The binder, an antibody Fv, covered a patch of FabZ from Flavobacteriaceae where the N-terminal stretch lies beside helical segments bearing aromatic, aliphatic and lysine side chains, with an acidic loop at one edge. Nothing here was measured: both the structures and the effects on binding came from computational prediction.

Target sequence: MNVFTKKITDKDFIGKLIPQKAPFVMVDKLLHFEEKKVVAGLTISEENIFSQNNKFTAPGLIEHMAQTVALYTGYQFFLKEEKAPIGYIGAIKKAEIFELPLVGTELKTTATILHDIMGVTLVAIETECDGKIIAASEMKTVLAN

Starting design: VH: QVQLQESGPGLVKPSETLSLTCTVSGFLVKDHGWHWVRQAPGKGLEWLGVIFFNGNTFYNTPFTSRLTISVDTSKNQFSLKLSSVTAADTAVYYCARIEQGAFKHWGQGTLVTVSS VL: EIVLTQSPDFQSVTPKEKVTITCRASQSISKYLHWYQQKPDQSPKLLIKHASTLVSGIPSRFSGSGSGTDFTLTINSLEAEDAATYYCQQNKNAPRTFGQGTKLEIK

Backbone model:
Amino acid sequence: MNVFTKKITDKDFIGKLIPQKAPFVMVDKLLHFEEKKVVAGLTISEENIFSQNNKFTAPGLIEHMAQTVALYTGYQFFLKEEKAPIGYIGAIKKAEIFELPLVGTELKTTATILHDIMGVTLVAIETECDGKIIAASEMKTVLAN
Amino acid sequence: QVQLQESGPGLVKPSETLSLTCTVSGFLVKDHGWHWVRQAPGKGLEWLGVIFFNGNTFYNTPFTSRLTISVDTSKNQFSLKLSSVTAADTAVYYCARIEQGAFKHWGQGTLVTVSS
Amino acid sequence: EIVLTQSPDFQSVTPKEKVTITCRASQSISKYLHWYQQKPDQSPKLLIKHASTLVSGIPSRFSGSGSGTDFTLTINSLEAEDAATYYCQQNKNAPRTFGQGTKLEIK
Repeated sequence: MNVFTKKITDKDFIGKLIPQKAPFVMVDKLLHFEEKKVVAGLTISEENIFSQNNKFTAPGLIEHMAQTVALYTGYQFFLKEEKAPIGYIGAIKKAEIFELPLVGTELKTTATILHDIMGVTLVAIETECDGKIIAASEMKTVLAN
Repeated sequence: QVQLQESGPGLVKPSETLSLTCTVSGFLVKDHGWHWVRQAPGKGLEWLGVIFFNGNTFYNTPFTSRLTISVDTSKNQFSLKLSSVTAADTAVYYCARIEQGAFKHWGQGTLVTVSS
Repeated sequence: EIVLTQSPDFQSVTPKEKVTITCRASQSISKYLHWYQQKPDQSPKLLIKHASTLVSGIPSRFSGSGSGTDFTLTINSLEAEDAATYYCQQNKNAPRTFGQGTKLEIK
């Protein structure tokens, strides 16, 4: 079943899929979506609040990963034409930052749903820059009623 | 107020393409999808698919190879094409819009008969 | 895909009676179930959204209940104008699916 045929780069649309608002938005592209997987992008600008000394910071990478998971839920509910429930991060596990990317580069982050039981979702997340994995984490998320 | 109206030929020959257009009036549909639903005579409702304003589509599994839904923003219309039709495609075709997860707005429906 | 099974398929009823129609989902759909009324030669009309929320303008004799897999549409004190076919529909998972319908006739 094909629920995604074109990448989405409209920043206004992307912003509607997640709860964060400017200047705290850390995703700007939806590159792929399927039942258990989402791929998000971010072009790192020097104006980004998490950019320092020509690099994107480790807190920025973690926030970008978290917003990639939020984007999955936002797009899922957009397809249902339903209001998305409030979600939050219950835990972050195995966060590893191997490299801080430079301003002007593009991140590609894949979130894979590993487990979804009773509203608790375990997600594996990998961030690539220039085809190299630069960060990884696992997150446990919870949807509020 | 949103209003939807289907138009197109009521008779289509087997193996040809069924083509319908839904004309939309109203002002508030940019964030939602545009749906086609059909109903064979004496049968239940069958969801065919949706197109969102950004061009992304989602088709029900039996129709993925035959169905095309498209948008013409200049005319405020969206369209259905169903290729290689058979008598089983004879139905009333509805265009519809979802509001808060449910099909709130429906066209009047148009009967399309597939016959030699 | 999620299959919705309605019961009964057909019911002949007397005005003023209470009517109950059920819809059973093949897997949990939470409250993402909606009910429609369709009169002959008319488009479907939304009655109830999210299992139990009555749509504005729908008479209060209509109500819905249920969650998970088992859902009920109730018509308290049936009126002649309620003769129609009733459908449940889910949007928990793609593809969107409808029940097979329940036809009510007035006896």

Binder residues carry the prefix HC or LC for the heavy or light chain, and unprefixed residues belong to FabZ. Numbering is sequential along each chain, without an antibody scheme. Each candidate was built on and compared with the reference, the best design up to that point.

## Candidate 1: HC 31 and 33

The HC D31L + HC G33F variant's predicted affinity for FabZ decreased. HC G33 had hydrogen bonded to E81 through its backbone. The phenylalanine lay against F78 and E81 without that bond, and HC F52 lost its packing on L79 and E81, which suggests crowding. HC L31 found no lasting contact. The starting design remained the reference.

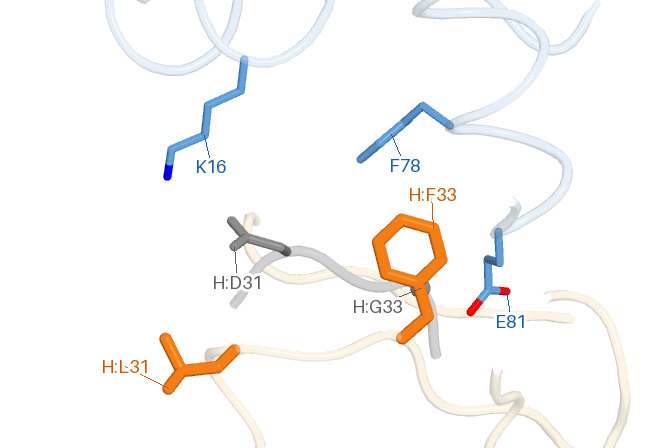
HC G33F and HC D31L near K16, F78 and E81, with old side chains in gray, new ones in orange and target residues in blue. Dashes in these pictures mark polar contacts in a single prediction; the text goes by what most predictions agree on, which may be fewer bonds.

## Candidate 2: Charges on both chains

After HC H35R + HC Y59V + LC Y32R + LC K92D, the binder showed a large loss in predicted affinity. It could not be placed reliably, so the new contacts were unknown. In the reference, HC H35 hydrogen bonded to E81, LC Y32 rested against E82, LC K92 bonded to K80 through its backbone, and HC Y59 grazed M1. No single replacement could be blamed.

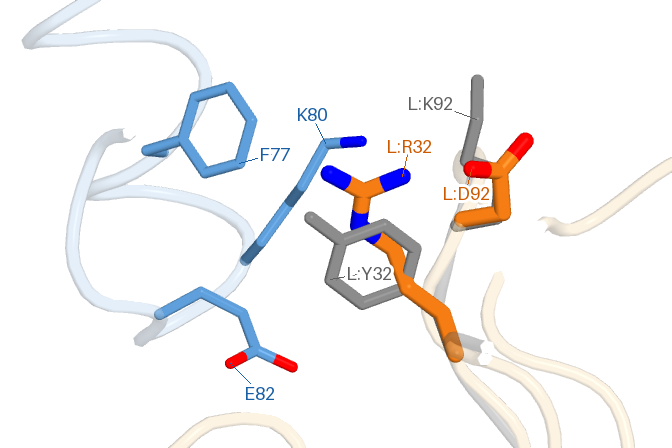
LC Y32R and LC K92D, overlaid on the earlier design's pose, near F77, K80 and E82.

## Candidate 3: HC 52 and 100

The HC F52I + HC Q100H variant was expected to bind far more weakly than the reference, and it yielded no trustworthy pose. The HC F52 ring had spanned F78, L79 and E81, whereas HC Q100 only brushed the acidic loop. Losing the broad ring seemed the likelier cause, though it was not tested alone.

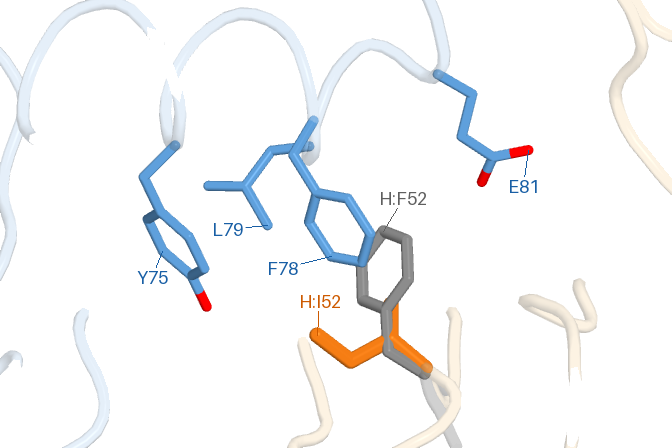
HC F52I beside Y75, F78, L79 and E81.

## Candidate 4: HC 31 and 57

According to the structural model, HC D31W + HC T57H increased binding. Where the aspartate had skimmed K16 and F78, the indole packed against D12, F13 and K16. HC H57 turned a glancing contact into packing and a backbone-to-backbone hydrogen bond with V3. Nearby, HC N54 gained contacts with I8 and Y75, while HC N56 gave up bonds to T5 and K6. Both replacements entered the reference.

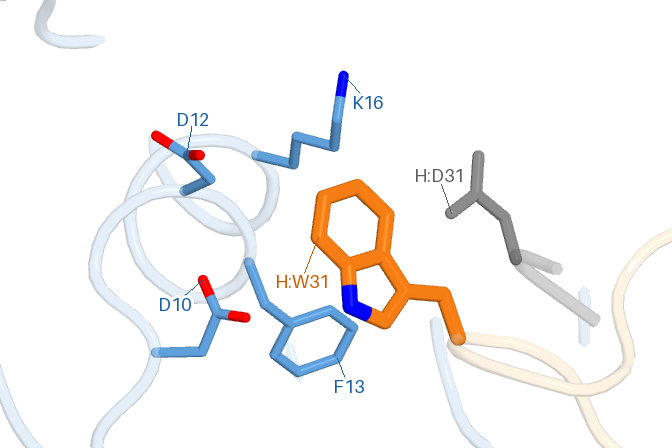
HC D31W with D10, D12, F13 and K16.

## Candidate 5: Conservative HC replacements

Computed affinity fell for HC W31F + HC N56Q + HC F58Y + HC I98L. The smaller ring at HC 31 kept only F13. HC Q56 still bonded to Y75 but traded hydrogen bonds with N2 and V3 for packing. HC Y58 added a bond to the M1 backbone, and HC L98 stayed against E81. The losses at HC 31 and 56 may have outweighed the gains.

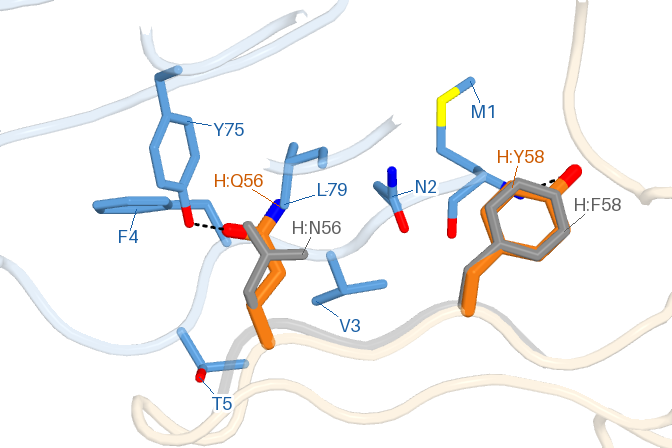
HC N56Q and HC F58Y beside M1 through T5, Y75 and L79.

## Candidate 6: CDR-H1 and CDR-H2

With HC W31Q + HC H35A + HC N56M + HC F58S came a steep loss in modelled affinity. The replacements removed the indole on F13, the histidine bonded to E81, the amide bonded to N2, V3 and Y75, and the ring on M1 and N2. Without a dependable pose, the contacts could not show which mattered most.

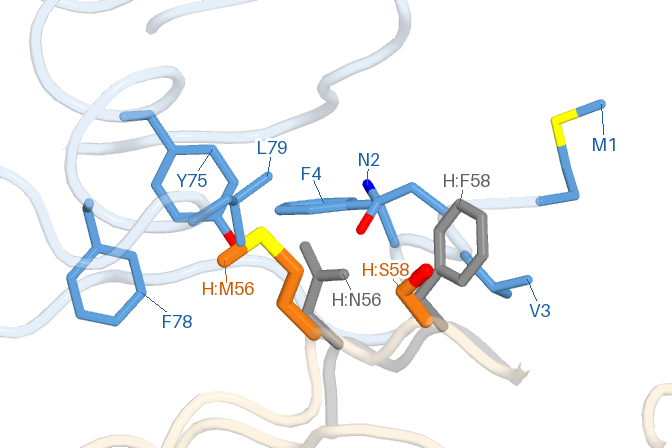
HC N56M and HC F58S, superimposed on the earlier design's pose, near M1 through F4, Y75 and L79.

## Candidate 7: HC 33 and LC 94

One would have expected HC G33A + LC A94L to bind far more weakly than the reference. The alanine touched E81 in place of glycine's backbone hydrogen bond, and HC F52 lost its contact with that glutamate, much as in candidate 1. LC L94 merely grazed V3. Even a methyl group may have crowded E81 in this pose, although the two replacements were not separated.

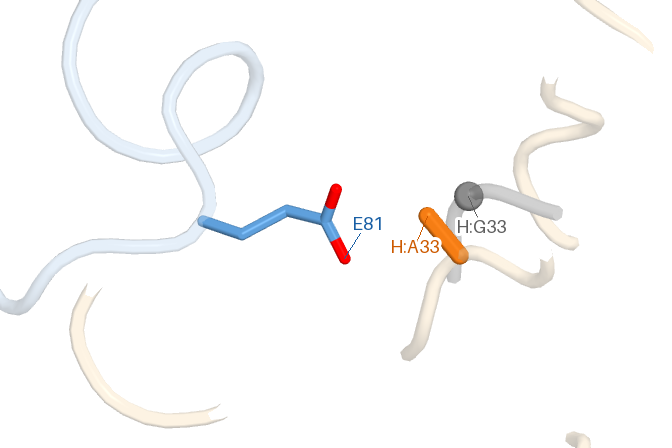
HC G33A next to E81.

## Candidate 8: HC 31 and 102

In the model, HC W31D + HC A102G strengthened binding. The restored aspartate exchanged the indole's packing for a salt bridge with K16. HC F53 gained I8 and HC N54 bonded to T5 and K6, though LC R96 lost a salt bridge with E81. HC 102 made no stable contact before or after, so any contribution was presumably indirect, perhaps through CDR-H3 flexibility. This became the reference.

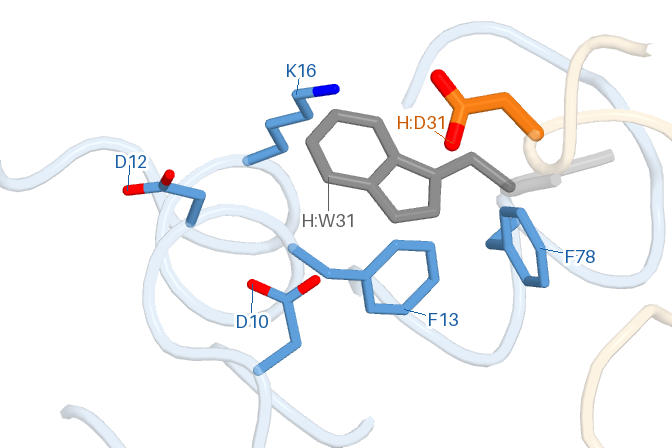
HC W31D among D10, D12, F13, K16 and F78.

## Candidate 9: HC 55 and 58

The HC G55N + HC F58L variant's predicted affinity decreased. HC 55 lost its backbone bond to T5, possibly because glycine allowed a turn that asparagine disfavored. The leucine sat on V3, whereas the ring had covered M1 and N2. HC N54 also released I8 and Y75, and the return of the salt bridge between LC R96 and E81 apparently did not compensate.

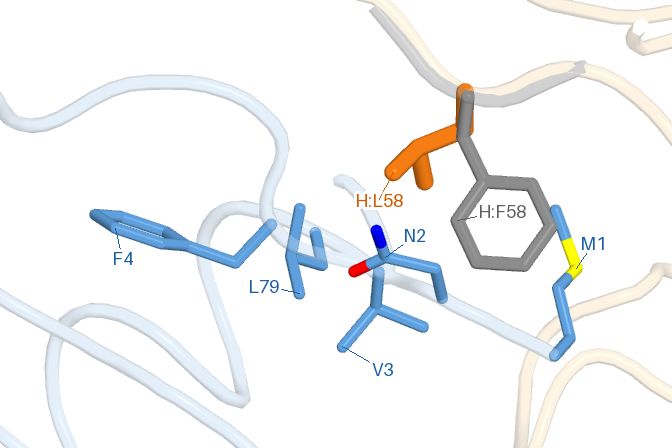
HC F58L near M1 through F4 and L79, with the old binder laid onto the new pose.

## Candidate 10: HC 31, 33 and 52 with LC 96

After HC D31L + HC G33A + HC F52R + LC R96Y, computed affinity dropped sharply. HC L31 packed on D12, F13 and K16 but could not form the salt bridge. HC A33 again lacked the bond to E81, and HC R52 held F78 and L79 but not E81. LC Y96 lost the arginine's bonds to the L79 and K80 backbone. Together these suggested a looser hold around the acidic loop.

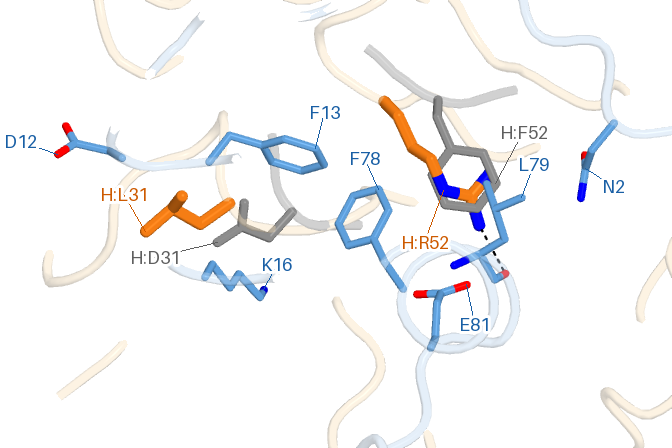
HC F52R and HC D31L with D12, F13, K16, F78, L79 and E81.

## Candidate 11: CDR-H2 and CDR-L3

The HC N56E + HC H57E + LC K92D + LC A94L variant was expected to bind more tightly than the reference. LC D92 kept the backbone bond to K80 and added a salt bridge, putting an opposite charge where a like one had been. LC L94 reached L79, a good hydrophobic match. HC E56 held Y75 but left the N-terminal stretch, as did HC E57.

The pose shifted too: HC N54 settled on F13 and F78, while HC D31 lost its bridge to K16 and HC G33 its bond to E81. Credit could not be divided among the replacements, and all four were carried forward.

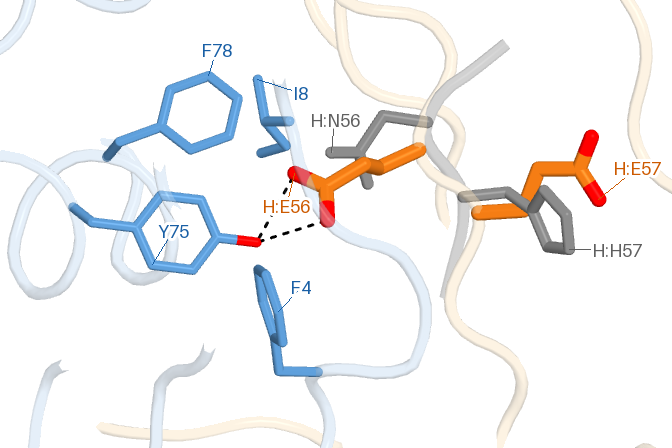
HC N56E and HC H57E near F4, I8, Y75 and F78, with the old binder superimposed on the new pose.

## Candidate 12: HC 29, 56 and 98 with LC 92

According to the model, HC V29I + HC E56N + HC I98L + LC D92K greatly decreased binding. LC K92 lost both the salt bridge and the backbone bond to K80, consistent with repulsion between lysines, and neighboring LC N91 let go of E82. HC N56 bonded to Y75 without packing on it. HC L98 still met E81, and HC 29 stayed out of contact.

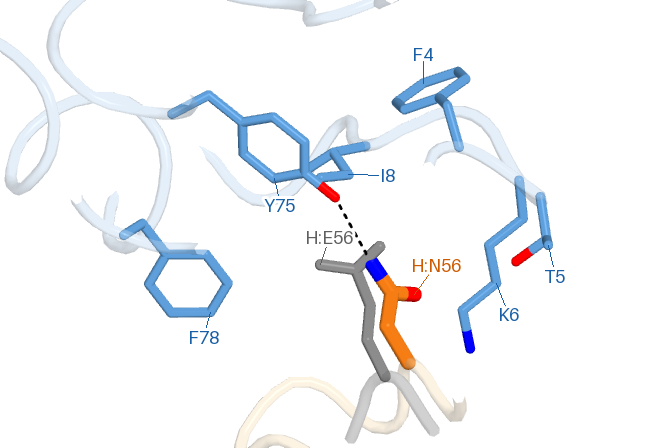
HC E56N among F4, T5, K6, I8, Y75 and F78.

## Candidate 13: HC 33 and 53

Predicted affinity was roughly maintained with HC G33A + HC F53T, and the reference stood. In the shifted pose HC 33 only skimmed E81, so alanine had no hydrogen bond to disturb, which may explain the contrast with candidate 7. The threonine gave up the ring's packing on F13 and F78, and the contacts did not explain why no net cost appeared.

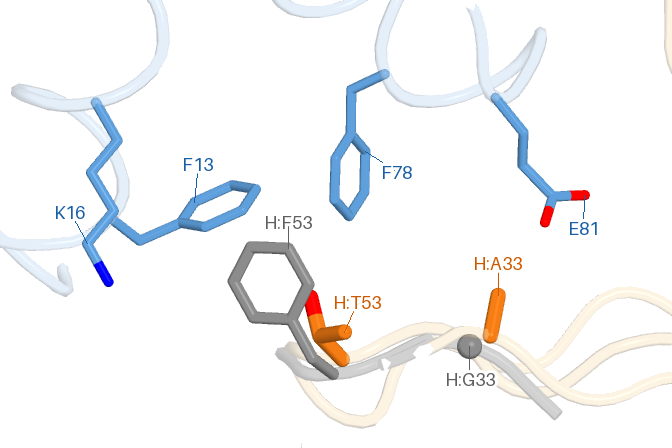
HC F53T and HC G33A with F13, K16, F78 and E81.

## Candidate 14: HC 54 and LC 96

After HC N54F + LC R96A, the binder showed a large loss in modelled affinity. LC R96 had bonded to the L79 backbone, lain along K80 and paired with E81, and alanine did none of this. HC F54 packed on D12, F13 and K16, but HC F53 came off F13 and F78. Losing the arginine was a plausible cause, in line with candidate 10, though neither candidate isolated it.

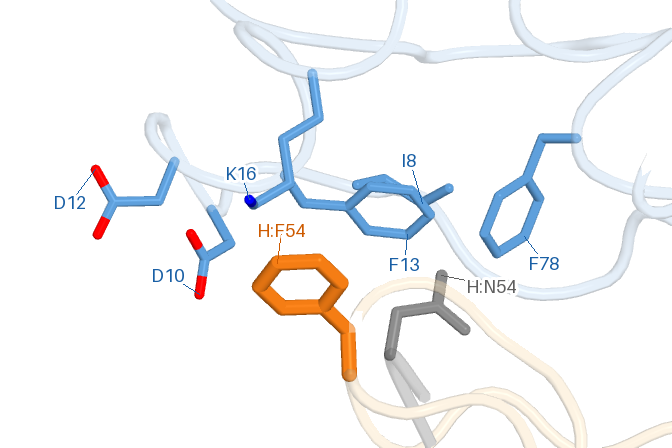
HC N54F near I8, D12, F13, K16 and F78.

## Candidate 15: LC 91 and 94

One would have expected LC N91Q + LC L94I to bind about as tightly as the reference. The longer amide kept the bonds to E82 and the K80 backbone and also reached the E81 backbone, while isoleucine covered L79 as leucine had. Similar chemistry seemed to do the same job, and neither replacement was kept.

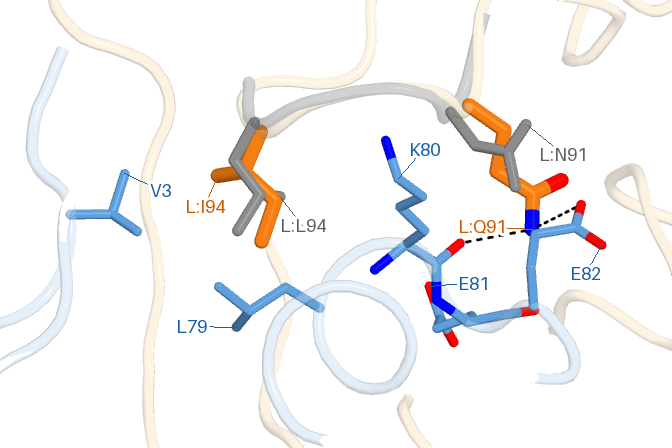
LC N91Q and LC L94I beside V3, L79, K80, E81 and E82.

## The best design and what FabZ wants

Candidate 11 was the best overall, predicted to bind far better than the start. It differed by HC N56E + HC T57E + HC A102G + LC K92D + LC A94L, with HC 31 back at its original aspartate.

Final sequence: VH: QVQLQESGPGLVKPSETLSLTCTVSGFLVKDHGWHWVRQAPGKGLEWLGVIFFNGEEFYNTPFTSRLTISVDTSKNQFSLKLSSVTAADTAVYYCARIEQGGFKHWGQGTLVTVSS VL: EIVLTQSPDFQSVTPKEKVTITCRASQSISKYLHWYQQKPDQSPKLLIKHASTLVSGIPSRFSGSGSGTDFTLTINSLEAEDAATYYCQQNDNLPRTFGQGTKLEIK

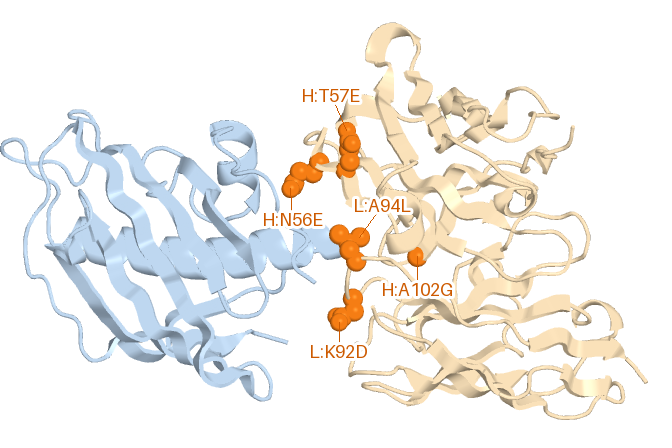
The whole final complex, with FabZ in pale blue, the binder in pale orange and side chains that differ from the start as orange spheres.

The predictions favored a binder centered on F78 through E82, with polar partners for each charged residue. E81 was met by arginine at LC 96 and histidine at HC 35, with aliphatic packing from HC 98. E82 was met by LC H50, LC Y32 and an amide at LC 91, and K80 by an aspartate at LC 92.

For the hydrophobic part, they favored an aromatic ring at HC 52 over F78 and L79, and leucine or isoleucine at LC 94 against L79. HC F58 covered V3 and L79, HC N54 lay on F13 and F78, and HC E56 bonded to Y75. The ring at HC 53 appeared dispensable in the final pose.

They disfavored variants that removed HC F52, HC H35 or LC R96, returned lysine to LC 92, or added a side chain at HC 33 while its backbone bonded to E81. Because replacements always came in groups, these preferences were inferences, and context mattered: LC K92D and LC A94L each appeared in a candidate predicted to be far weaker before joining the best one.